# Fitting an antibody to the FZ domain of secreted frizzled-related protein 3

How can one binder satisfy acidic, basic and hydrophobic groups that lie close together? This largely helical site on the FZ domain of human secreted frizzled-related protein 3 presents all three. Covering nonpolar surface is generally favorable, but a charge removed from water needs a new partner. Here, the structures and the effects on binding all come from computation, not measurement.

Target sequence: AACEPVRIPLCKSLPWNMTKMPNHLHHSTQANAILAIEQFEGLLGTHCSPDLLFFLCAMYAPICTIDFQHEPIKPCKSVCERARQGCEPILIKYRHSWPENLACEELPVYDRGVCISP

Starting antibody Fv: VH: EVQLVQSGAEVKKPGESLKISCKGSGYTFTDYGIGWVRQMPGKGLEWMGDIEPEKGITTYSEKFKVQVTISADKSISTAYLQWSSLKASDTAMYYCARIELDSDSLVRARFYYWGQGTLVTVSS VL: DIVMTQTPLSLSVTPGQPASISCRSSQSLLGSNGINYLHWYLQKPGQSPQLLIYKASDRASGVPDRFSGSGSGTDFTLKISRVEAEDVGVYYCSQMNANSATFGQGTKVEIK

Backbone model:
């Protein structure tokens, strides 16, 4: 598939404007990614972590810079961990858990060419 | 039936400590949060904070976070609101209320079951 | 915090007549799922508050159908189609999210 403009309203403030499906959550269309990321609107509004928006947008609308086969760049583990540290307590209090498909454990830990961070 | 029963009225002097209680019955206590709401004489309702009693997770209003401590003892299905040093301005009615989570949201809730209130009078 | 503003603050009503109370929030209470997270409570004289309407328009258990809620986003209305003596008290609009719960100033409803 080709790069397409980021259409997720929450992600318009991020430094990239082009993305490609499937994303790291395996959504085949950006329309499905939009529906899925919207569940976090309320959590973002609590300001539980300054890193949450970047993390979610890097997972749901990964940066696309060229139109040939590349594994999309993942956010760095440290970004995920900061977002989780701030926001997971709210989720637990409201009888939710940090989503399995957003787990930090398998994300890259360093090398600028391997992961992105703000 | 779900009930929240609060401890009785208190008459205190400034500088004294106080711990008031809210006992839940008729449900699994650890399944729901408990919030505390203040009503000063002749005034409206103010949320002070709440606790999720299974994990002990508290959230405080900025106004109250250094003034009170919210805690729970899940072994006796009881939540507490506590002052280390009362002021005359703490004179008010204090309600506990069970937090009903909105399953269609990660972060939204409401109050449904309320305690009968505990009147605290602080005067010299 | 989300500021909740009620109008009027006091209402004197002839029995059997309708009453209407407005609530305005400083931020939208409409979620992306189309649900408005605005609730109404009634505190009758000498009693604890009780939930009356939740999610803008749903009546709590045991609440008579003369009570109805409407509105979306930042503007909400509670209506009582025919006020009865048992309806006297102070009505509060409210919202609760993970950061805080906030209440309007209250609207005192009296029978004249």
């Amino acid at each position: 598939a080709a790069c397409e403009p980021v259409r997720i309203p929450l992600c318009k403030s991020l430094p990239w404007n082009m993305t490609k499906m499937p994303n790291h959550l395996h959504h085949s269309t950006q329309a499905n990614a939009i529906l899925a990321i919207e569940q976090f609107e309320g959590l973002l509004g609590t300001h539980c972590s300054p890193d949450l928006l970047f993390f979610l947008c890097a997972m749901y609308a990964p940066i696309c810079t060229i139109d040939f086969q590349h594994e999309p760049i993942k956010p760095c583990k440290s970004v995920c961990e900061r977002a989780r540290q701030g926001c997971e307590p709210i989720l637990i209090k409201y009888r939710h858990s940090w989503p399995e498909n957003l787990a930090c454990e398998e994300l890259p830990v360093y090398d600028r060419g391997v992961c992105i961070s703000p | 039936e779900v009930q929240l029963v609060q401890s009785g009225a208190e008459v205190k002097k400034p500088g004294e400590s106080l711990k008031i209680s809210c006992k839940g019955s008729g449900y699994t206590f650890t399944d729901y949060g408990i919030g505390w709401v203040r009503q000063m004489p002749g005034k409206g309702l103010e949320w002070m904070g709440d606790i999720e009693p299974e994990k002990g997770i508290t959230t405080y209003s900025e106004k109250f976070k250094v003034q009170v401590t919210i805690s729970a003892d899940k072994s006796i299905s009881t939540a507490y609101l506590q002052w280390s040093s009362l002021k005359a301005s703490d004179t008010a009615m204090y309600y506990c209320a069970r937090i009903e989570l909105d399953s269609d949201s990660l972060v939204r809730a409401r109050f449904y079951y309320w305690g009968q209130g505990t009147l605290v009078t602080v005067s010299s | 915090d989300i500021v909740m503003t009620q109008t009027p603050l006091s209402l004197s009503v002839t029995p059997g007549q309708p009453a209407s109370i407005s609530c305005r929030s400083s931020q939208s209470l409409l979620g992306s799922n189309g649900i408005n997270y605005l609730h109404w409570y009634l505190q009758k004289p000498g009693q604890s508050p009780q939930l009356l309407i939740y999610k803008a328009s749903d009546r709590a258990s045991g609440v008579p159908d003369r009570f109805s809620g409407s509105g979306s986003g930042t503007d909400f209305t509670l209506k009582i189609s025919r006020v009865e003596a048992e309806d006297v008290g102070v009505y509060y609009c409210s919202q609760m999210n993970a950061n805080s719960a906030t209440f309007g100033q209250g609207t005192k409803v009296e029978i004249k």

The prefixes H: and L: mark the antibody's heavy and light chains, and unprefixed residues belong to the target. Numbering is sequential along each chain. Each mutant is compared with the reference, the best design so far.

1. The mutant with asparagine in place of H:Gly33 and leucine in place of H:Ile57 is compared with the start, and its predicted binding is slightly better. In CDR-H1, glycine has no stable contact, whereas asparagine hydrogen-bonds to Arg95 and the Lys93 backbone. In CDR-H2, leucine rests against Ile92 and Lys93, as isoleucine does. Neither edit is tested alone, so neither can take the credit. Both enter the reference.

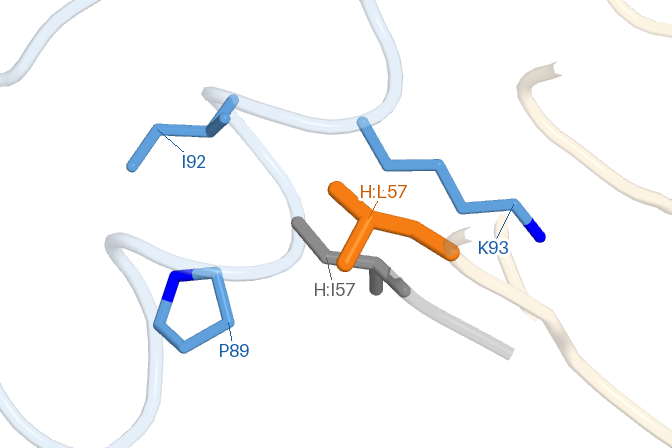
Leucine in place of H:Ile57 beside Pro89, Ile92 and Lys93, with the old side chain gray, the new one orange and target residues blue. Dashes in these pictures mark polar contacts in a single prediction; the text follows the consensus of the predictions, so the two can differ.

2. Histidine in place of L:Ser32 is a predicted gain for binding. Serine in this CDR-L1 position touches Glu38 and hydrogen-bonds to Glu41. Histidine keeps those interactions and adds packing against Pro9 and Glu41, suggesting that the larger polar side chain covers useful surface. The edit is carried forward.

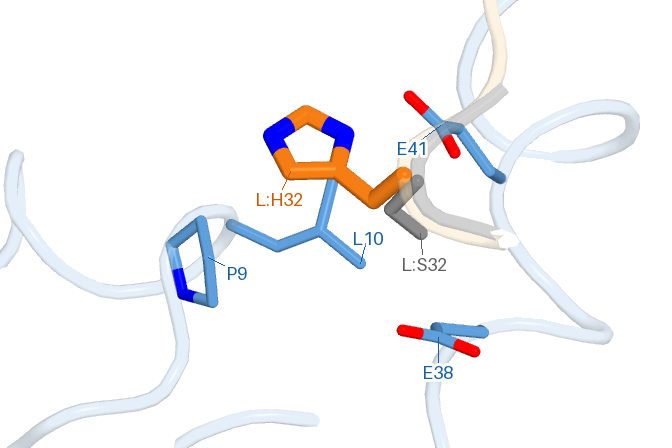
Histidine in place of L:Ser32, with Pro9, Leu10, Glu38 and Glu41.

3. The mutant with isoleucine in place of H:Val107 is predicted to bind worse. This CDR-H3 residue still lies against Gly42 and Leu43 and now reaches Thr46, but L:His32 loses its hydrogen bonds to Glu41. The extra bulk may disturb the neighboring fit, and valine stays.

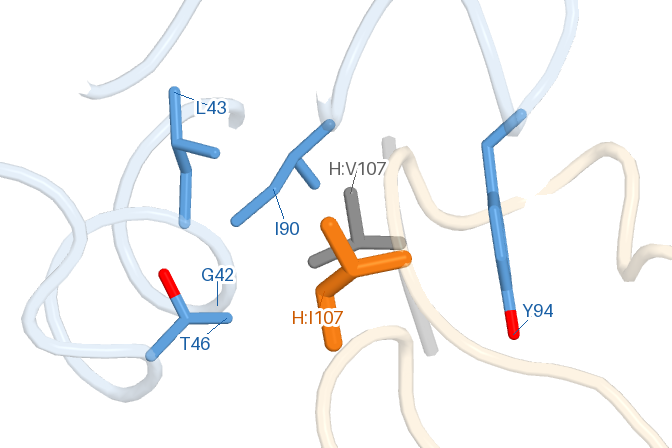
Isoleucine in place of H:Val107, with Gly42, Leu43, Thr46, Ile90 and Tyr94.

4. With serine in place of H:Arg108, affinity is expected to match the reference. The CDR-H3 arginine only grazes Gly42, and serine only grazes Tyr94, so neither seems to contribute much. L:His32 loses its backbone hydrogen bond to Glu41 without evident cost. The reference is unchanged.

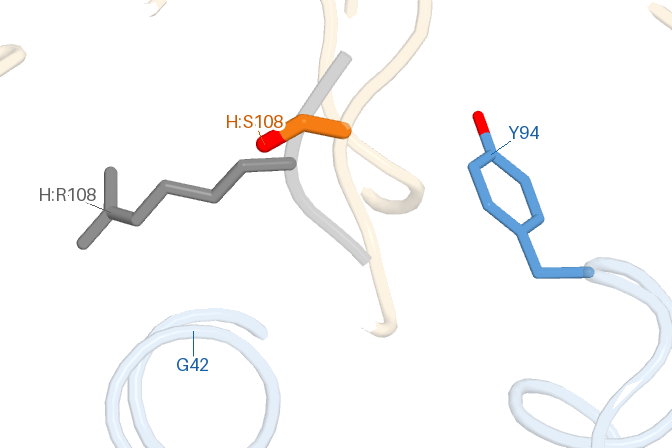
Serine in place of H:Arg108, with Gly42 and Tyr94.

5. Glutamine in place of H:Thr58 is, as modelled, probably a neutral change. Either side chain at this CDR-H2 position merely brushes Lys93. Nearby, H:Lys55 and H:Leu57 lose contact with Ile92, which appears tolerable. Threonine is retained.

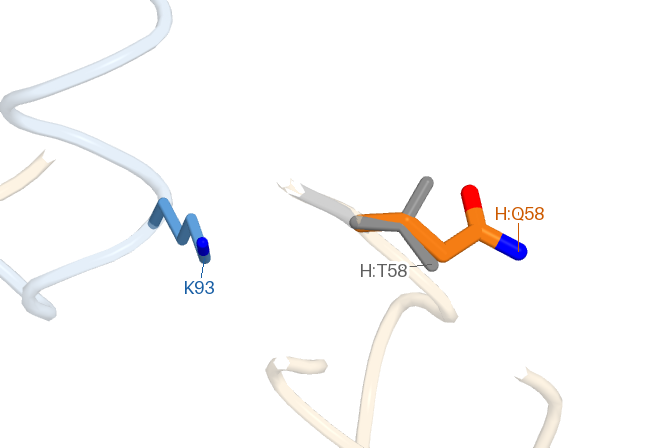
Glutamine in place of H:Thr58, near Lys93.

6. Set against the reference, arginine in place of L:His32 gives equivalent predicted binding. Arginine keeps the packing on Pro9, Glu38 and Glu41, reaches Leu10, and exchanges a hydrogen bond to Glu41 for a salt bridge. The cost of desolvating and ordering a long charged side chain may offset these additions. Histidine stays.

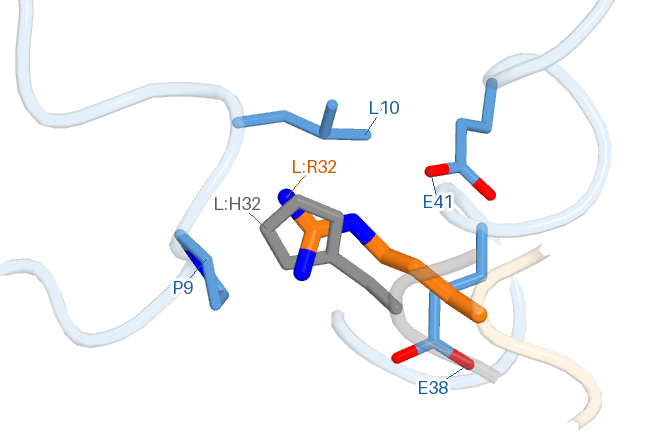
Arginine in place of L:His32, with Pro9, Leu10, Glu38 and Glu41.

7. Valine in place of L:Ala98 amounts to a large predicted loss for binding. The CDR-L3 alanine sits against Tyr94, and valine touches Ile90 as well. However, H:Leu57 leaves Ile92 and L:His32 loses a hydrogen bond to Glu41. A branched side chain may be too bulky here, so alanine remains.

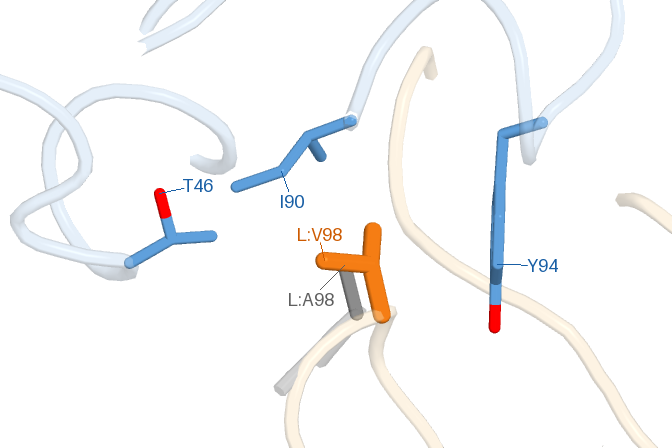
Valine in place of L:Ala98, with Thr46, Ile90 and Tyr94.

8. The mutant with glutamate in place of H:Tyr32 and valine in place of L:Ala98 is computed to bind worse. The CDR-H1 position hardly meets Arg95 before or after. Valine keeps the Tyr94 contact and adds a backbone hydrogen bond to it. The heavy chain also gains contacts with Tyr94 but loses packing on Leu91 and Ile92. Given mutant 7, valine is the likelier cause, and neither edit is kept.

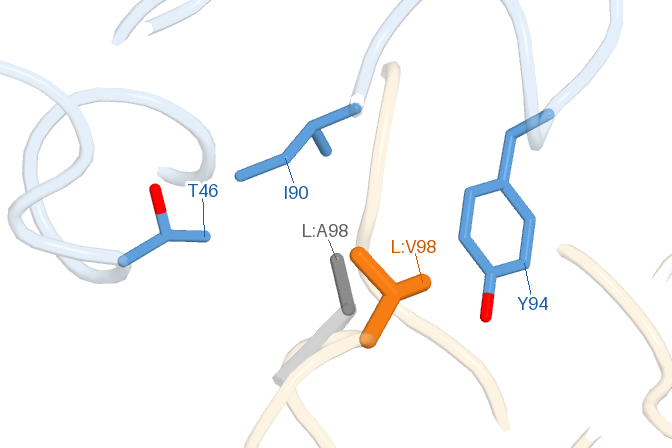
Valine in place of L:Ala98 in the double mutant, with Thr46, Ile90 and Tyr94.

9. With tryptophan in place of H:Thr59 and glutamine in place of L:Ala98, affinity is expected to fall. In CDR-H2, tryptophan gives up threonine's hydrogen bond to Lys93 and leans on Ile90. Glutamine meets Gly45 and Thr46 instead of Tyr94. New polar contacts, including a salt bridge from H:Arg108 to Glu41, apparently fail to compensate. Either edit could be responsible, and both are dropped.

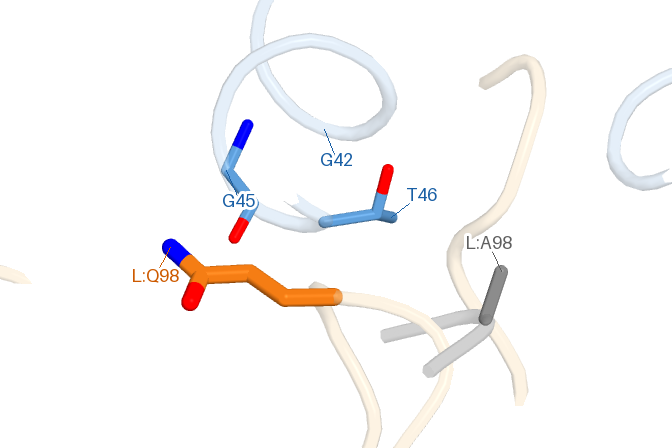
Glutamine in place of L:Ala98 near Gly42, Gly45 and Thr46, with the old binder superimposed on the new pose.

10. Methionine in place of H:Asn33 is probably neutral for predicted binding. Hydrogen bonds to Lys93 and Arg95 give way to packing against Lys93 and Tyr94, while L:His32 shifts from Glu41 toward Glu38 and Gln39. Nonpolar contact seems able to substitute for polar contact here. The reference keeps asparagine.

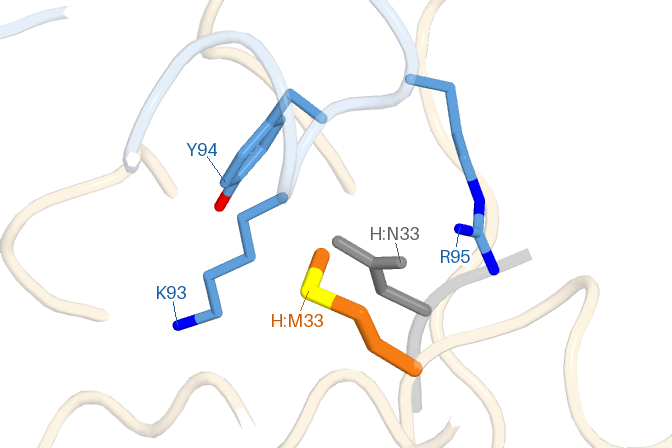
Methionine in place of H:Asn33, with Lys93, Tyr94 and Arg95.

11. Compared with the reference, threonine in place of H:Asp50 gives far worse predicted binding. The CDR-H2 aspartate forms a salt bridge with Lys93, whereas threonine finds no lasting partner. The hydrogen bonds from H:Thr59 to Lys93 and from H:Asn33 to Arg95 also disappear. Although other polar contacts form, Lys93 probably needs a countercharge when the antibody covers it. Aspartate stays.

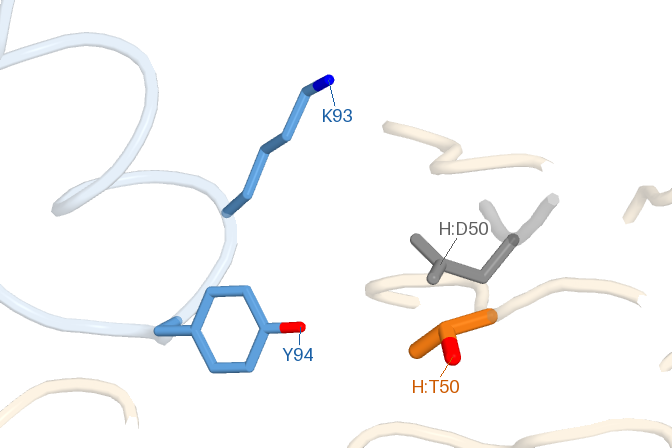
Threonine in place of H:Asp50, with Lys93 and Tyr94.

12. Aspartate in place of H:Ser105 is a computed gain for binding. Serine has no persistent contact in the reference, but aspartate hydrogen-bonds to the Gly42 backbone. Its neighbor H:Leu106 gains a backbone-to-backbone hydrogen bond with Gln39. These bonds may anchor CDR-H3 well enough to outweigh the lost contact between L:His32 and Glu38. The edit joins the reference.

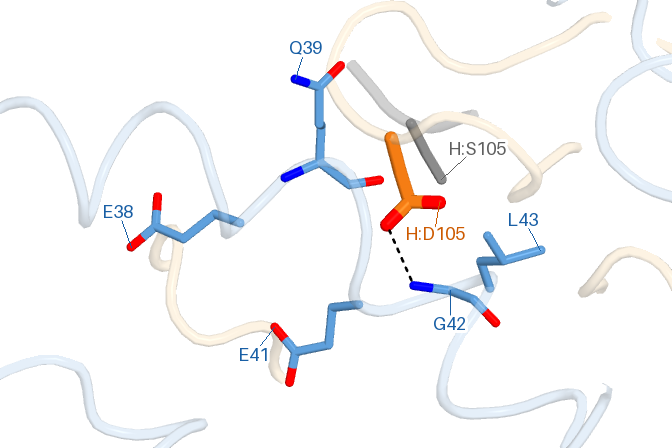
Aspartate in place of H:Ser105, with Glu38, Gln39, Glu41, Gly42 and Leu43.

13. The mutant with serine in place of H:Tyr32 and tyrosine in place of H:Pro53 is predicted to bind about as well. Both original residues only skim Arg95. Serine does likewise, and the new CDR-H2 tyrosine makes no consistent contact. Arg95 loses hydrogen bonds to H:Asp31 and H:Asn33 but gains packing from H:Glu52, perhaps in compensation. Neither edit is adopted.

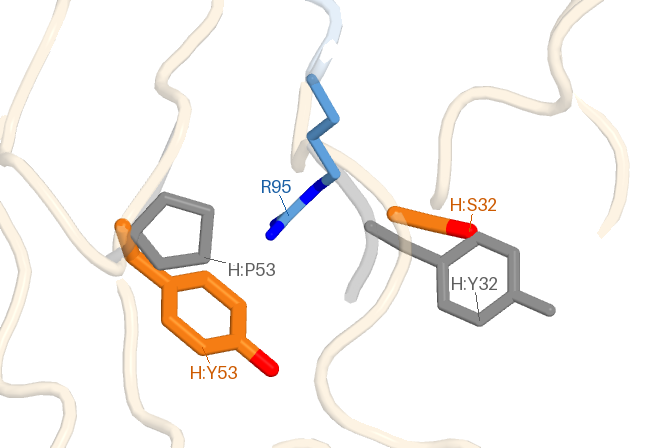
Serine in place of H:Tyr32 and tyrosine in place of H:Pro53, with Arg95.

14. With tryptophan in place of L:Ala98, the binder is expected to lose affinity. Tryptophan keeps the Tyr94 contact, adds a backbone hydrogen bond to it, and spreads onto Thr46 and Ile90. However, the salt bridge between H:Asp50 and Lys93 breaks, suggesting that the large ring displaces a more valuable interaction. Alanine is retained.

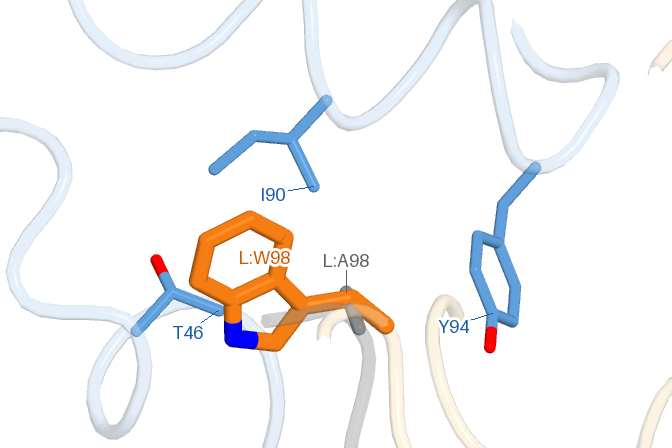
Tryptophan in place of L:Ala98, with Thr46, Ile90 and Tyr94.

The best design overall is mutant 12, which carries H:Asn33, H:Leu57, H:Asp105 and L:His32. It is predicted to bind far better than the start, with a confidently modelled interface.

Final sequence: VH: EVQLVQSGAEVKKPGESLKISCKGSGYTFTDYNIGWVRQMPGKGLEWMGDIEPEKGLTTYSEKFKVQVTISADKSISTAYLQWSSLKASDTAMYYCARIELDSDDLVRARFYYWGQGTLVTVSS VL: DIVMTQTPLSLSVTPGQPASISCRSSQSLLGHNGINYLHWYLQKPGQSPQLLIYKASDRASGVPDRFSGSGSGTDFTLKISRVEAEDVGVYYCSQMNANSATFGQGTKVEIK

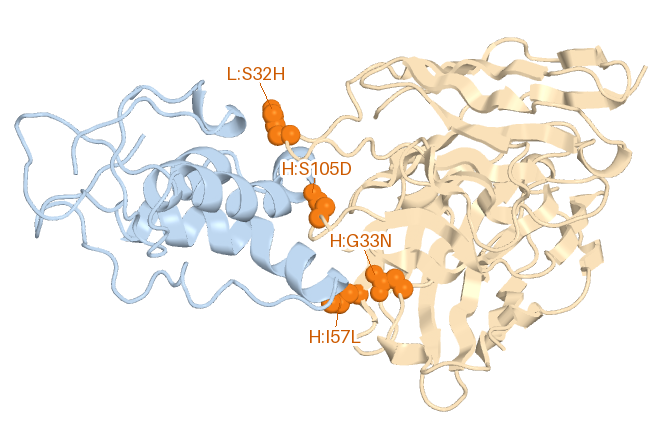
The whole final complex, with the target pale blue, the binder pale orange and side chains that differ from the start as orange spheres.

For this target, the predictions favor acidic partners for its basic residues: H:Asp50 for Lys93, supported by H:Thr59, and H:Glu52 for Arg95. Beside them, either asparagine or methionine serves at H:33. Hydrophobic contact comes from H:Leu101 and H:Val107 around Tyr94, and from H:Leu106 against Phe40, Leu91 and His96. Along the helix bearing Glu41 and Gly42, the models favor histidine or arginine at L:32 and aspartate at H:105.

The predictions argue against removing the charge at H:50, enlarging H:Val107 or adding bulk at L:Ala98. At the latter two positions, a bigger side chain can touch more of the target while the interface as a whole fares worse.